Mutating a nanobody against segregation and condensation protein B

The target is segregation and condensation protein B from Ignavigranum ruoffiae.

Target sequence: MLIKRIAALIFVAGDQGISLNEIANILDKSPTVIRQQIEFLQEKVSQSDWIPVELKEYNQLYRWVTQEAYAEDIVKWARNPINQKLSRAQVETLAIIAYRQPITRMSIDQIRGVSSQNMIQRLIQRNLVEIVGEVESPGRPHLYGVSDYFMDYFGLKSLDDLPPLRDLALNAELAESNLFSLKHWTPEQEQSLFEEE

Starting nanobody, numbered sequentially: QVQLVESGGGLVQPGGSLRLSCAASGINFKYATVGWYRQAPGKQRELVARSIRRYTPEYADSVKGRFTISRDNDKSTVYLQMNSLKPEDTAVYYCNIRIDYGPEYGSRESWGQGTQVTVSS

Predicted complex (target, then binder):
């Protein structure tokens, strides 16, 4: 199944793309063999009536790209706010849920010091957070936890693999924000991690 | 009302295998912590295996590598596969289901009636 191994590597490489030589090195095959398989794959894909992607080479990098016929649909999808990057507030709320689940909105609000209703709704819309139960008390408040998609999003096989809070905050800082430093995590991490509060 | 029905116990020779099942009803099984405990005559009930959703299963040291806990959320059923059974594994095995409502509301626990496992020649 060499052709499928090649197709999978190009898929995983995404927008970055992957070179012929890199594929050959990973699969321990000659570049000539890999090129022959890529040419065959390109032909089979181009002849399909129902495959909406093409295999393209730009600057010696291979990528899967959508066919031009579907560009308008992709633009509409990309402009949907649900498909945009997580905001700083969303990442903060997600981290609290990941480490404290199962947890109510009231508890999340207390940890954050502000209302989290909109953040939770957005995280549910993105399928990163789900309702995992209800409390048997007046009002029947929902309990929130992370979803299967959350596990895939962060490449986790188990919540045992969830990084220490400091590392998660650093990852968020590389994206948007460093608000992951919450007082609740440990007494030794109290004000030293809350530089900005 | 939570109901737990265990099955799969019995008599088996040393080195043999058994699979215990526990079917749950009246509970949100998908998000519950489920587990197996056992109690030998004259001994205290001890944890055998525990499954917390999205965490690696927890096992007693005496059963690691021999027993495997698993769950089928669609059937609301938890299983205990017991391999390489020893006479020391003889006990009544209990299914346990626990729902955690967080720090403000605590948790609720339910136990099955138990199923006997006997390992002897």
């Amino acid at each position: 199944m060499l052709i499928k191994r090649i197709a999978a590597l190009i898929f995983v490489a995404g927008d970055q793309g992957i070179s012929l030589n890199e594929i050959a090195n990973i699969l321990d095959k000659s570049p000539t063999v890999i090129r022959q398989q890529i040419e065959f794959l390109q032909e089979k894909v181009s002849q399909s009536d129902w495959i909406p992607v093409e295999l393209k080479e730009y600057n010696q990098l291979y990528r899967w790209v959508t066919q031009e016929a579907y560009a308008e649909d992709i633009v509409k999808w990309a402009r949907n706010p649900i498909n945009q990057k997580l905001s700083r507030a969303q990442v903060e709320t997600l981290a609290i849920i990941a480490y404290r689940q199962p947890i109510t909105r009231m508890s999340i609000d207390q940890i954050r010091g502000v209302s989290s209703q909109n953040m939770i709704q957005r995280l549910i819309q993105r399928n990163l957070v789900e309702i995992v139960g209800e409390v048997e008390s007046p009002g029947r408040p929902h309990l929130y936890g992370v979803s299967d998609y959350f596990m895939d999003y962060f490449g986790l096989k188990s919540l045992d693999d969830l990084p220490p809070l400091r590392d998660l905050a650093l990852n968020a800082e590389l994206a948007e924000s460093n608000l992951f430093s919450l007082k609740h995590w440990t007494p030794e991490q109290e004000q030293s991690l809350f530089e900005e509060e | 009302q939570v109901q737990l029905v265990e099955s799969g116990g019995g008599l088996v020779q040393p080195g043999g295998s058994l699979r215990l099942s526990c079917a749950a009803s009246g509970i949100n099984f998908k998000y519950a912590t489920v587990g197996w405990y056992r109690q030998a005559p004259g001994k205290q009930r001890e944890l055998v295996a525990r499954s917390i959703r999205r965490y690696t299963p927890e096992y007693a040291d005496s059963v690691k590598g021999r027993f495997t806990i698993s769950r089928d959320n669609d059937k609301s059923t938890v299983y205990l596969q017991m391999n390489s059974l020893k006479p020391e594994d003889t006990a009544v095995y209990y299914c346990n289901i626990r729902i955690d409502y967080g720090p403000e509301y605590g948790s609720r626990e339910s136990w099955g009636q138990g199923t006997q496992v006997t390992v002897s020649s």

All structures and binding changes here are computed predictions, not experimental observations.

Nanobody Arg53, in CDR2, only grazes the target's Glu130, Asp148 and Leu159. If Arg53 to Tyr were made, would binding suffer?

Prediction: No, it would improve, and this mutant becomes the parent, the design that further mutations build on. Tyr53 only brushes target Asp148 and Leu159, while nanobody Tyr31 trades target Glu130 for Pro102. These contacts do not explain the gain.

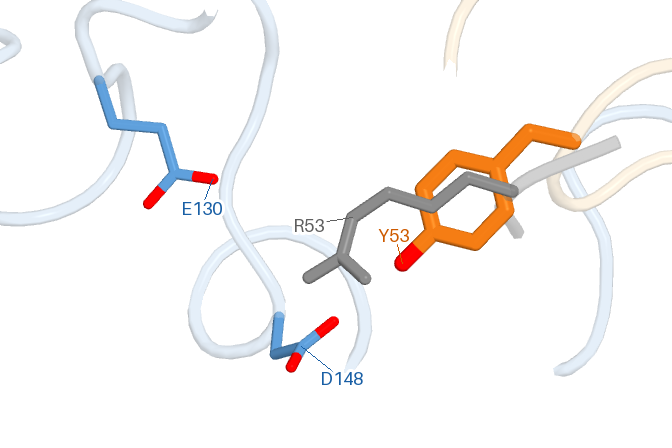
Arg53 to Tyr near Glu130 and Asp148, with the old side chain gray, the new one orange and target residues blue. Only one of the repeated predictions is pictured each time, with dashes for its possible hydrogen bonds; the text follows the consensus of the predictions, so the two can differ.

In CDR2, Arg54 bonds to target Asp148, Val146, Ser158 and Leu159 and rests against Met151, while Tyr55 lies against Leu159 and Asp160. In CDR3, Tyr105 touches target Thr104, Val135, Ser137 and Pro141. Does the nanobody bind better with Arg54 to Gly, Tyr55 to Phe and Tyr105 to Asp?

Prediction: No, much worse, and the parent stays. The nanobody shifts, and Gly54 keeps only backbone bonds. Phe55 adds target Tyr99, and Asp105 hydrogen-bonds to target Thr104 and Ser107. Losing the side chain at 54 may contribute, but the mutations cannot be separated.

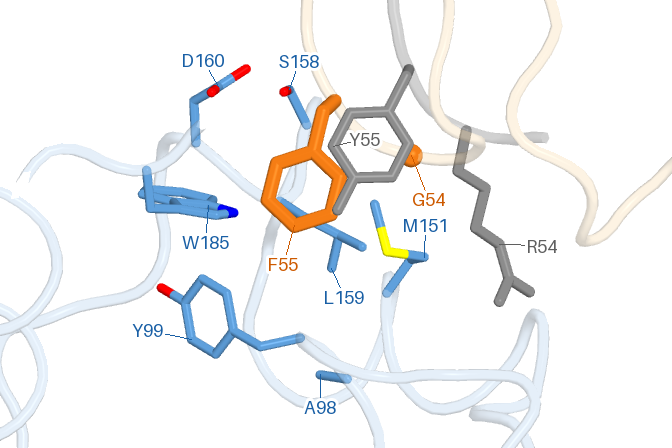
Arg54 to Gly and Tyr55 to Phe near target Met151, Leu159 and Asp160.

Arg54 forms a salt bridge with target Asp148, Thr56 in CDR2 hydrogen-bonds to target Asp160, and Tyr105 lies against target Val135. What is the consequence of Arg54 to Asp, Thr56 to His and Tyr105 to Asn for target engagement?

Prediction: Probably far weaker engagement, so the parent stays. The mutant cannot be placed reliably on the target. An aspartate facing Asp148 could be repelled, though any of the mutations might be responsible.

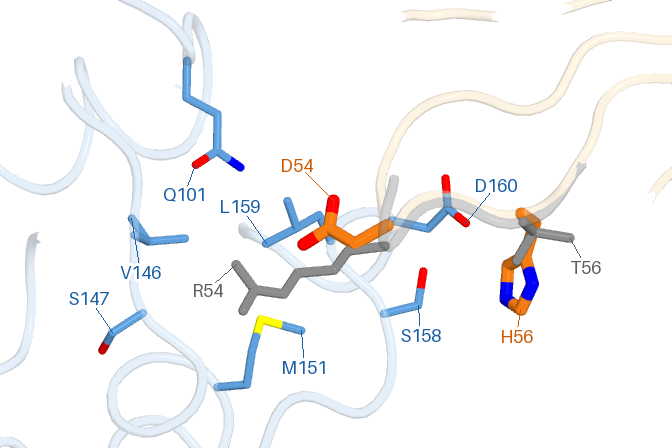
Arg54 to Asp and Thr56 to His, overlaid on the parent's pose near target Met151, Leu159 and Asp160.

Tyr31, in CDR1, rests against target Pro102 and Val132. What is Tyr31 to His likely to do to binding?

Prediction: Likely diminish it, so Tyr31 is kept. Histidine retains Val132 and hydrogen-bonds to target Glu130 but loses Pro102. The larger ring may cover this partly nonpolar surface better.

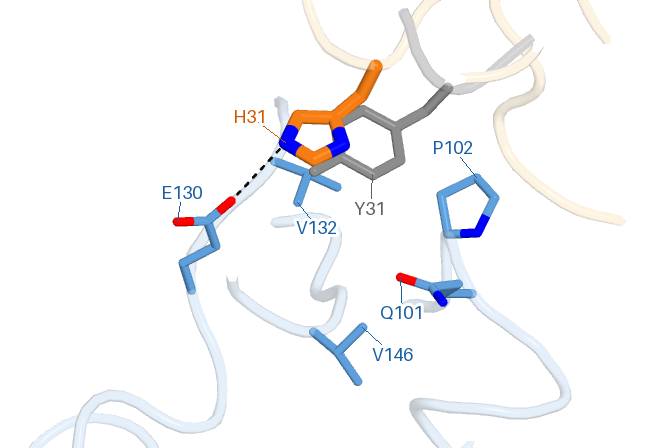
Tyr31 to His near target Pro102, Glu130 and Val132.

Arg54 pairs with target Asp148 beside Met151 and Leu159, Thr56 bonds to target Asp160, and Asp100 in CDR3 skims target Pro102. How do Arg54 to Leu, Thr56 to Tyr and Asp100 to Asn look for binding?

Prediction: Promising. Binding improves, and this mutant becomes the parent. In a shifted pose, Leu54 nestles against target Val146, Met151 and Leu159, keeping the backbone bond to Leu159. Tyr56 lies along target Ser158, Asp160 and Asp161, hydrogen-bonding to each, and Asn100 settles against Pro102. Nanobody Tyr53 now bonds to target Asp148. Better nonpolar fit and longer reach may outweigh the lost salt bridge, but no single mutation can take the credit.

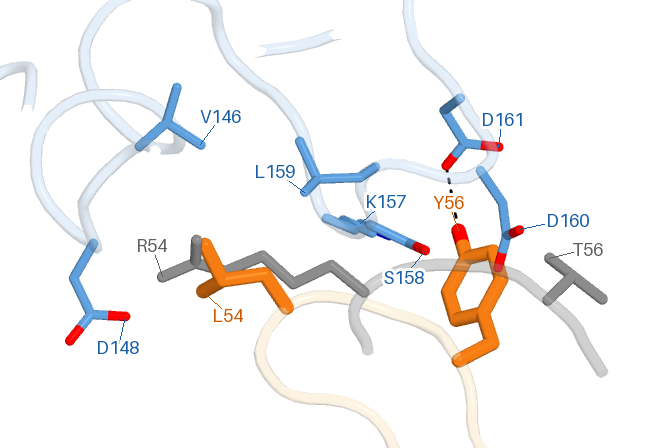
Arg54 to Leu and Thr56 to Tyr near target Val146, Leu159, Asp160 and Asp161.

Lys30 in CDR1 grazes target Glu130, and Arg108 in CDR3 forms a salt bridge with target Glu136. If Lys30 to Val and Arg108 to Ile were made, would binding suffer?

Prediction: Yes, badly, and the parent stays. Neither replacement holds a lasting contact, the pose shifts, and nanobody Leu54 loses target Val146. Removing positive charges near acidic residues is a plausible cause.

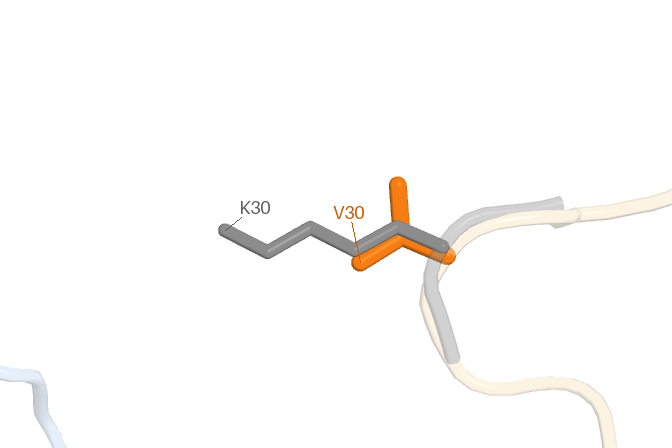
Lys30 to Val, with the parent overlaid on the new pose and no target residue near enough to draw.

Tyr53 hydrogen-bonds to target Asp148. Does the nanobody bind better with Tyr53 to Lys?

Prediction: No, far worse, so Tyr53 is kept. No dependable binding arrangement emerges. Although lysine could in principle pair with Asp148, the shape of the ring may matter more here than charge.

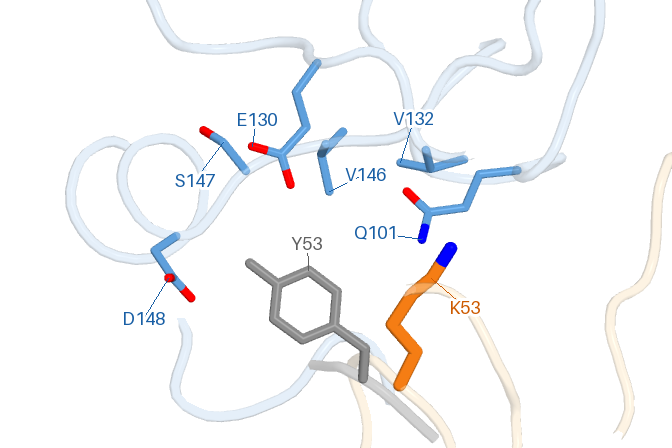
Tyr53 to Lys, overlaid on the parent's pose near target Glu130, Val146 and Asp148.

Ala32 in CDR1 has no persistent target contact, and Tyr55 lies against target Leu159 and Asp160. What is the consequence of Ala32 to Gln and Tyr55 to Arg for engagement?

Prediction: Probably stronger engagement, and this mutant becomes the parent. Arg55 keeps both contacts and adds a salt bridge to Asp160, while Gln32 just reaches target Val132. Nanobody Lys30 now pairs with target Asp148, and Tyr53 moves its hydrogen bonding to target Glu130 and the Val146 backbone. Better charge matching may help, though both mutations could contribute.

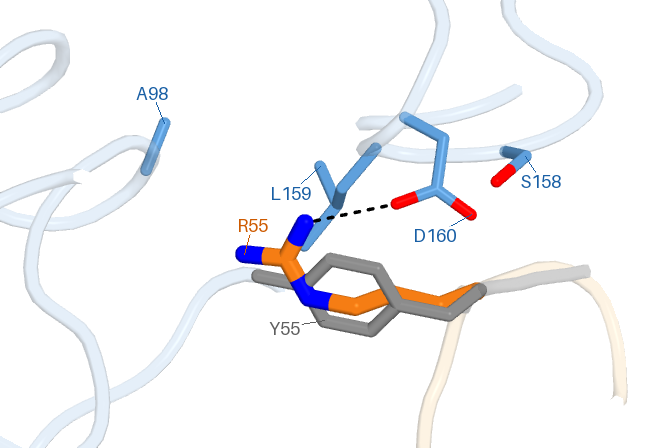
Tyr55 to Arg near target Leu159 and Asp160, with the previous parent overlaid on the new pose.

Tyr53 bonds to target Glu130 and Val146, and Pro103 in CDR3 brushes target Arg100 and Pro102. What are Tyr53 to Leu and Pro103 to Asn likely to do to binding?

Prediction: Likely diminish it, so the parent stays. Leu53 only grazes target Gln101, and Asn103 makes no lasting contact. Leucine cannot supply the hydroxyl's hydrogen bonds, and losing proline may also loosen the loop.

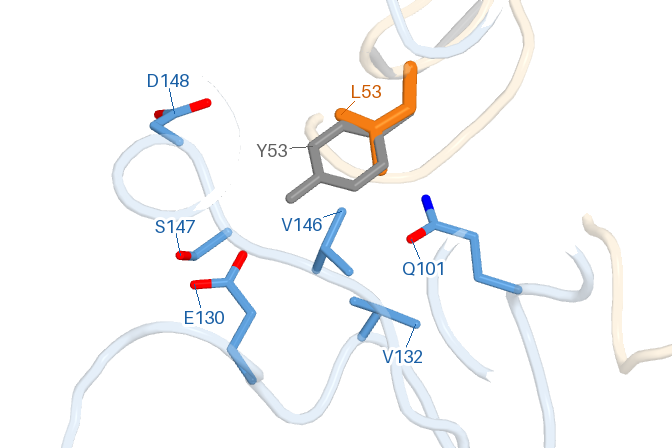
Tyr53 to Leu near target Gln101, Glu130 and Val146.

Tyr31 now hydrogen-bonds to target Glu130 and rests against it and Val132. How does Tyr31 to Val look for binding?

Prediction: Poor. Binding deteriorates, and Tyr31 is kept. Valine touches only Val132, and nanobody Tyr53 loses its bond to target Val146. Since histidine also fell short despite bonding to Glu130, tyrosine's size probably matters along with its polar tip.

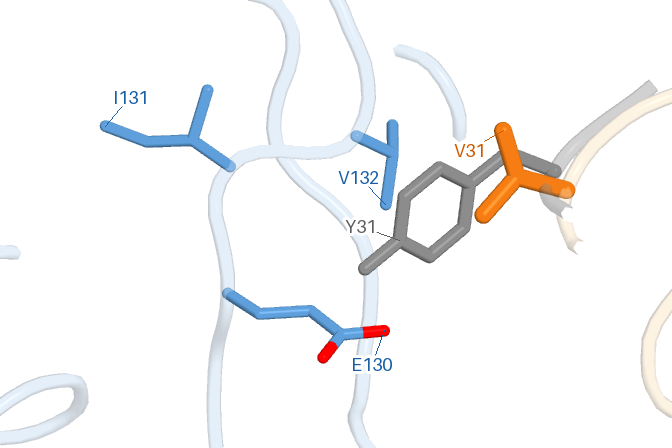
Tyr31 to Val near target Glu130 and Val132.

Lys30 forms salt bridges with target Glu130 and Asp148, Tyr56 lies along target Ser158, Asp160 and Asp161, and Asn100 touches target Pro102. If Lys30 to Arg, Tyr56 to Thr and Asn100 to Pro were made, would binding suffer?

Prediction: Yes, severely, and the parent stays. Arg30 keeps Asp148 but not Glu130, Thr56 bonds to Ser158 and Asp160 but misses Asp161, and Pro100 still touches Pro102. The lost acidic partners may explain the drop, although proline could also strain CDR3.

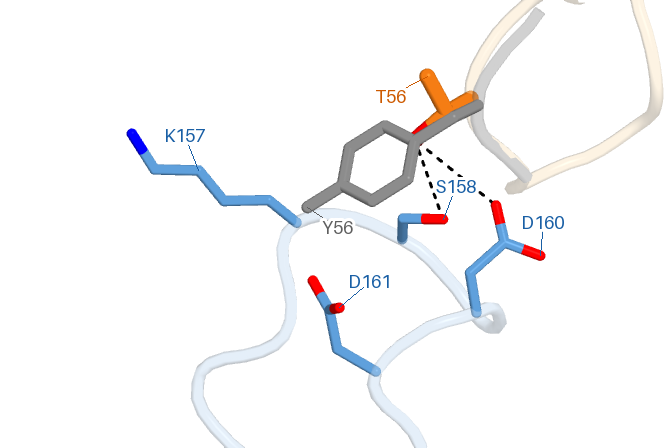
Tyr56 to Thr near target Ser158, Asp160 and Asp161.

Tyr53 bonds to target Glu130 and Val146, while Tyr101 in CDR3 covers target Glu134, Val135 and Leu143. Does the nanobody bind better with Tyr53 to Asn and Tyr101 to Val?

Prediction: No, much worse, so the parent stays. The mutant's position on the target is too uncertain to read contacts from. Smaller side chains may leave gaps at either site.

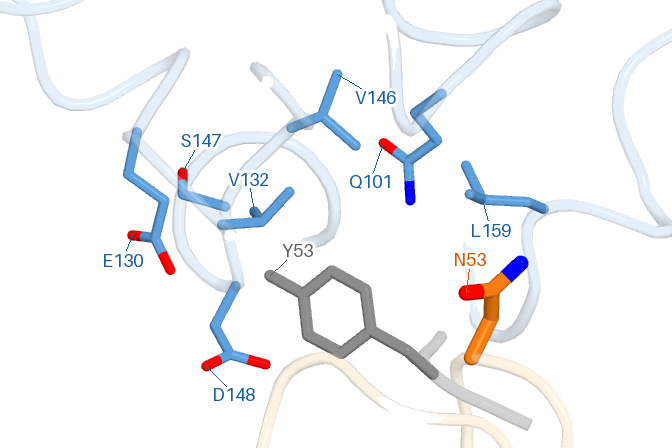
Tyr53 to Asn, overlaid on the parent's pose near target Glu130, Val146 and Asp148.

Leu54 sits against target Val146, Met151 and Leu159. What is the consequence of Leu54 to Val for engagement?

Prediction: Probably far weaker engagement, so Leu54 is kept. Valine retains Met151, Leu159 and the backbone bond but loses Val146. Being nonpolar is apparently not enough, and this shorter side chain, branched close to the backbone, probably underfills the site.

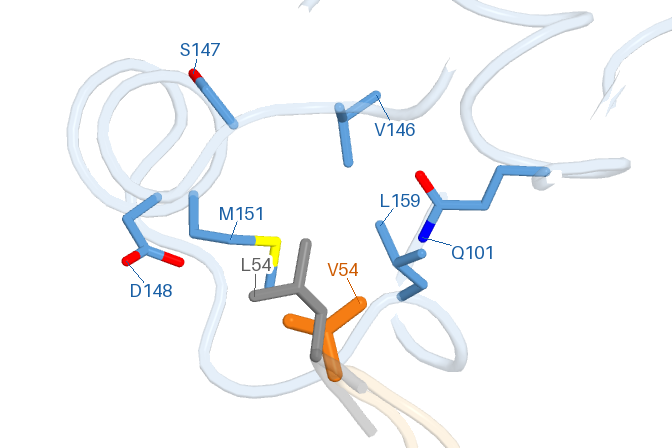
Leu54 to Val near target Val146, Met151 and Leu159.

Gln32 makes only glancing contact with target Val132. What is Gln32 to Ile likely to do to binding?

Prediction: Likely diminish it, so Gln32 is kept. Isoleucine has no lasting target contact. So faint a lost contact hardly explains the result, and an effect on CDR1 shape is possible.

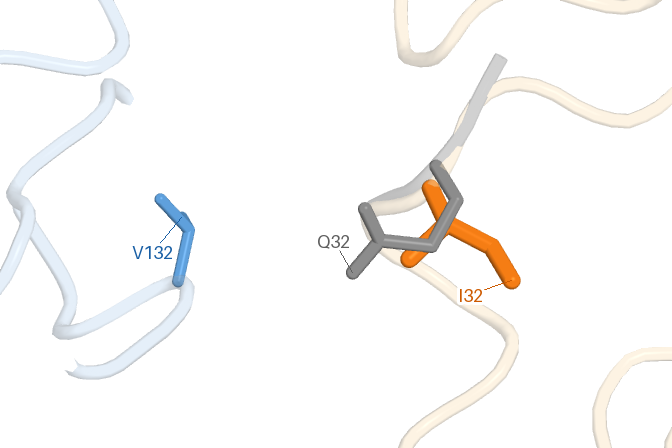
Gln32 to Ile near target Val132.

Tyr53 bonds to target Glu130 and Val146, Leu54 meets target Val146, Met151 and Leu159, and Asn100 touches target Pro102. How do Tyr53 to Arg, Leu54 to Tyr and Asn100 to Asp look for binding?

Prediction: Poor. Binding deteriorates, and the parent stays. Arg53 forms salt bridges with target Glu130 and Asp148, Tyr54 adds contacts with target Ser147, Asp148 and Ser158, and Asp100 keeps Pro102. However, nanobody Lys30 loses its salt bridges, so Arg53 may merely displace it. Extra contacts need not mean better predicted binding.

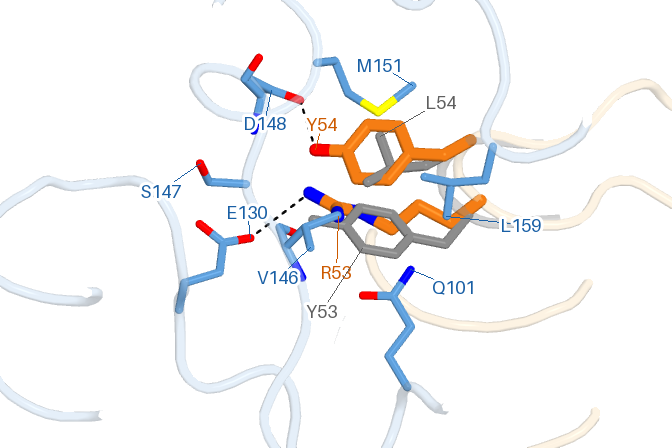
Leu54 to Tyr and Tyr53 to Arg near target Glu130, Val146, Asp148 and Met151.

Leu54 rests on target Val146, Met151 and Leu159, Tyr56 reaches target Ser158, Asp160 and Asp161, and Ser107 in CDR3 has no persistent contact. If Leu54 to Met, Tyr56 to Ala and Ser107 to Thr were made, would binding suffer?

Prediction: Yes, greatly, and the parent stays. Met54 keeps leucine's partners and adds target Ser147, while Thr107 stays clear. Ala56 retains only a backbone bond to Asp160. The missing ring is a likely contributor, though nanobody Lys30 also loses target Glu130 and Tyr53 loses Val146.

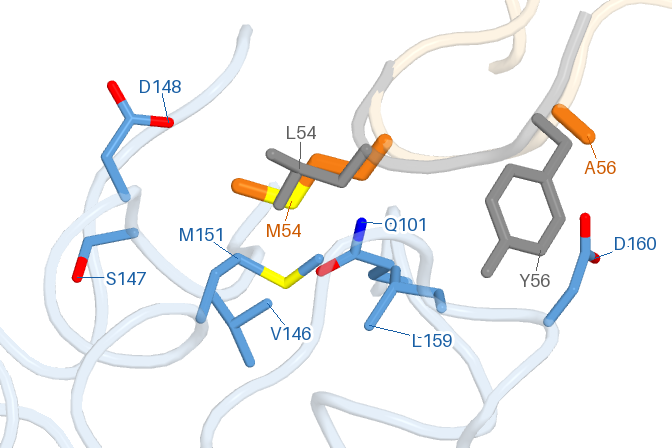
Leu54 to Met and Tyr56 to Ala near target Val146, Met151, Leu159 and Asp160.

Tyr31 meets target Glu130 and Val132, Pro103 brushes target Arg100 and Pro102, and Tyr105 lies against target Val135. Does the nanobody bind better with Tyr31 to Arg, Pro103 to Asp and Tyr105 to Val?

Prediction: No, far worse, so the parent stays. Arg31 pairs with Glu130 and bonds to target Gln101 and Val146, but nanobody Lys30 and Tyr53 lose Glu130, and Tyr53 trades Val146 for Asp148. Asp103 and Val105 make only faint contacts. Competition around Glu130 and thinner CDR3 contact may both hurt.

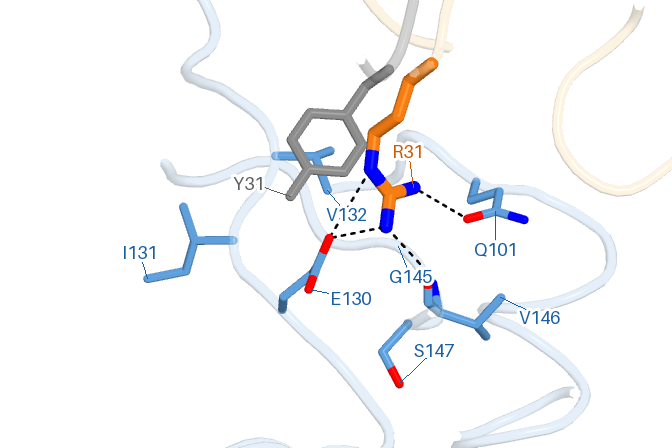
Tyr31 to Arg near target Gln101, Glu130, Val132 and Val146.

Lys30 pairs with target Glu130 and Asp148, and Arg55 with target Asp160. What is the consequence of Lys30 to Met and Arg55 to Lys for engagement?

Prediction: Probably much weaker engagement, and the parent stays. Uncharged Met30 only skims Asp148. Lys55 still lies against target Leu159 and Asp160 but forms no salt bridge despite its charge. Lost ion pairs at either position could explain the drop.

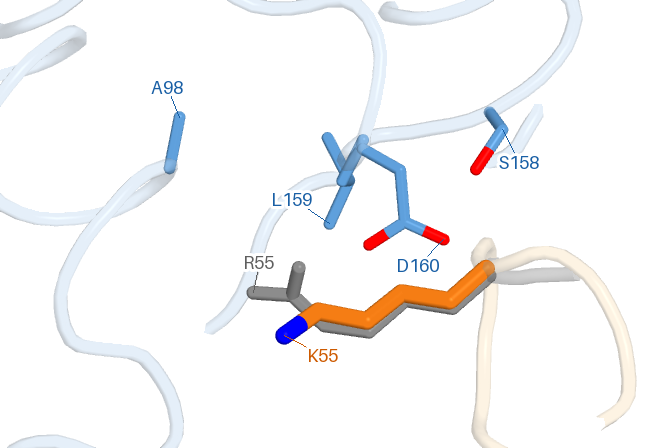
Arg55 to Lys near target Leu159 and Asp160.

The best design overall carries Ala32 to Gln, Arg53 to Tyr, Arg54 to Leu, Tyr55 to Arg, Thr56 to Tyr and Asp100 to Asn. It is predicted to bind far better than the starting nanobody, with a confidently modelled interface.

Final nanobody: QVQLVESGGGLVQPGGSLRLSCAASGINFKYQTVGWYRQAPGKQRELVARSIYLRYPEYADSVKGRFTISRDNDKSTVYLQMNSLKPEDTAVYYCNIRINYGPEYGSRESWGQGTQVTVSS

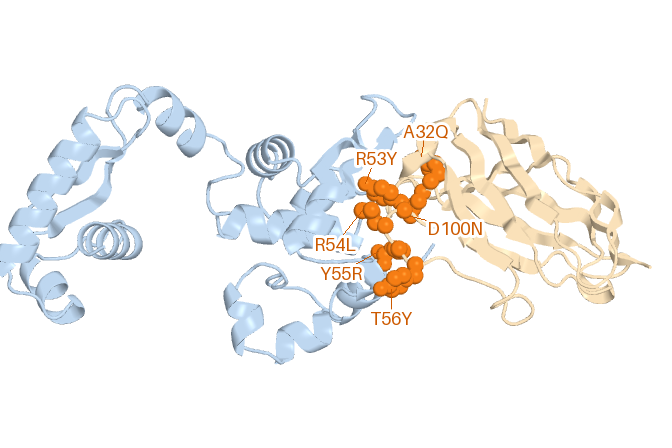
The whole final complex, with the target pale blue, the nanobody pale orange and side chains that differ from the start as orange spheres.

What does this target want from a binder? The predictions favor a well-fitted nonpolar contact flanked by partners for acidic residues. Nanobody Leu54 fits target Val146, Met151 and Leu159 and bonds backbone to backbone with Leu159. On one side, Tyr31 and Tyr53 offer rings and hydroxyls around target Glu130, Val132 and Val146, and glutamine is preferred to isoleucine at 32. On the other, Arg55 pairs with target Asp160 and Tyr56 reaches Asp161. Lys30 serves target Glu130 and Asp148. In CDR3, Tyr101 and Tyr105 cover target Val135 and Arg108 pairs with Glu136. Support for positions 30, 55, 56 and CDR3 comes only from combined mutations.

The predictions argue against shortening Leu54, replacing the interface tyrosines, removing the positive charges that face acidic residues, or adding arginines that compete for partners already engaged.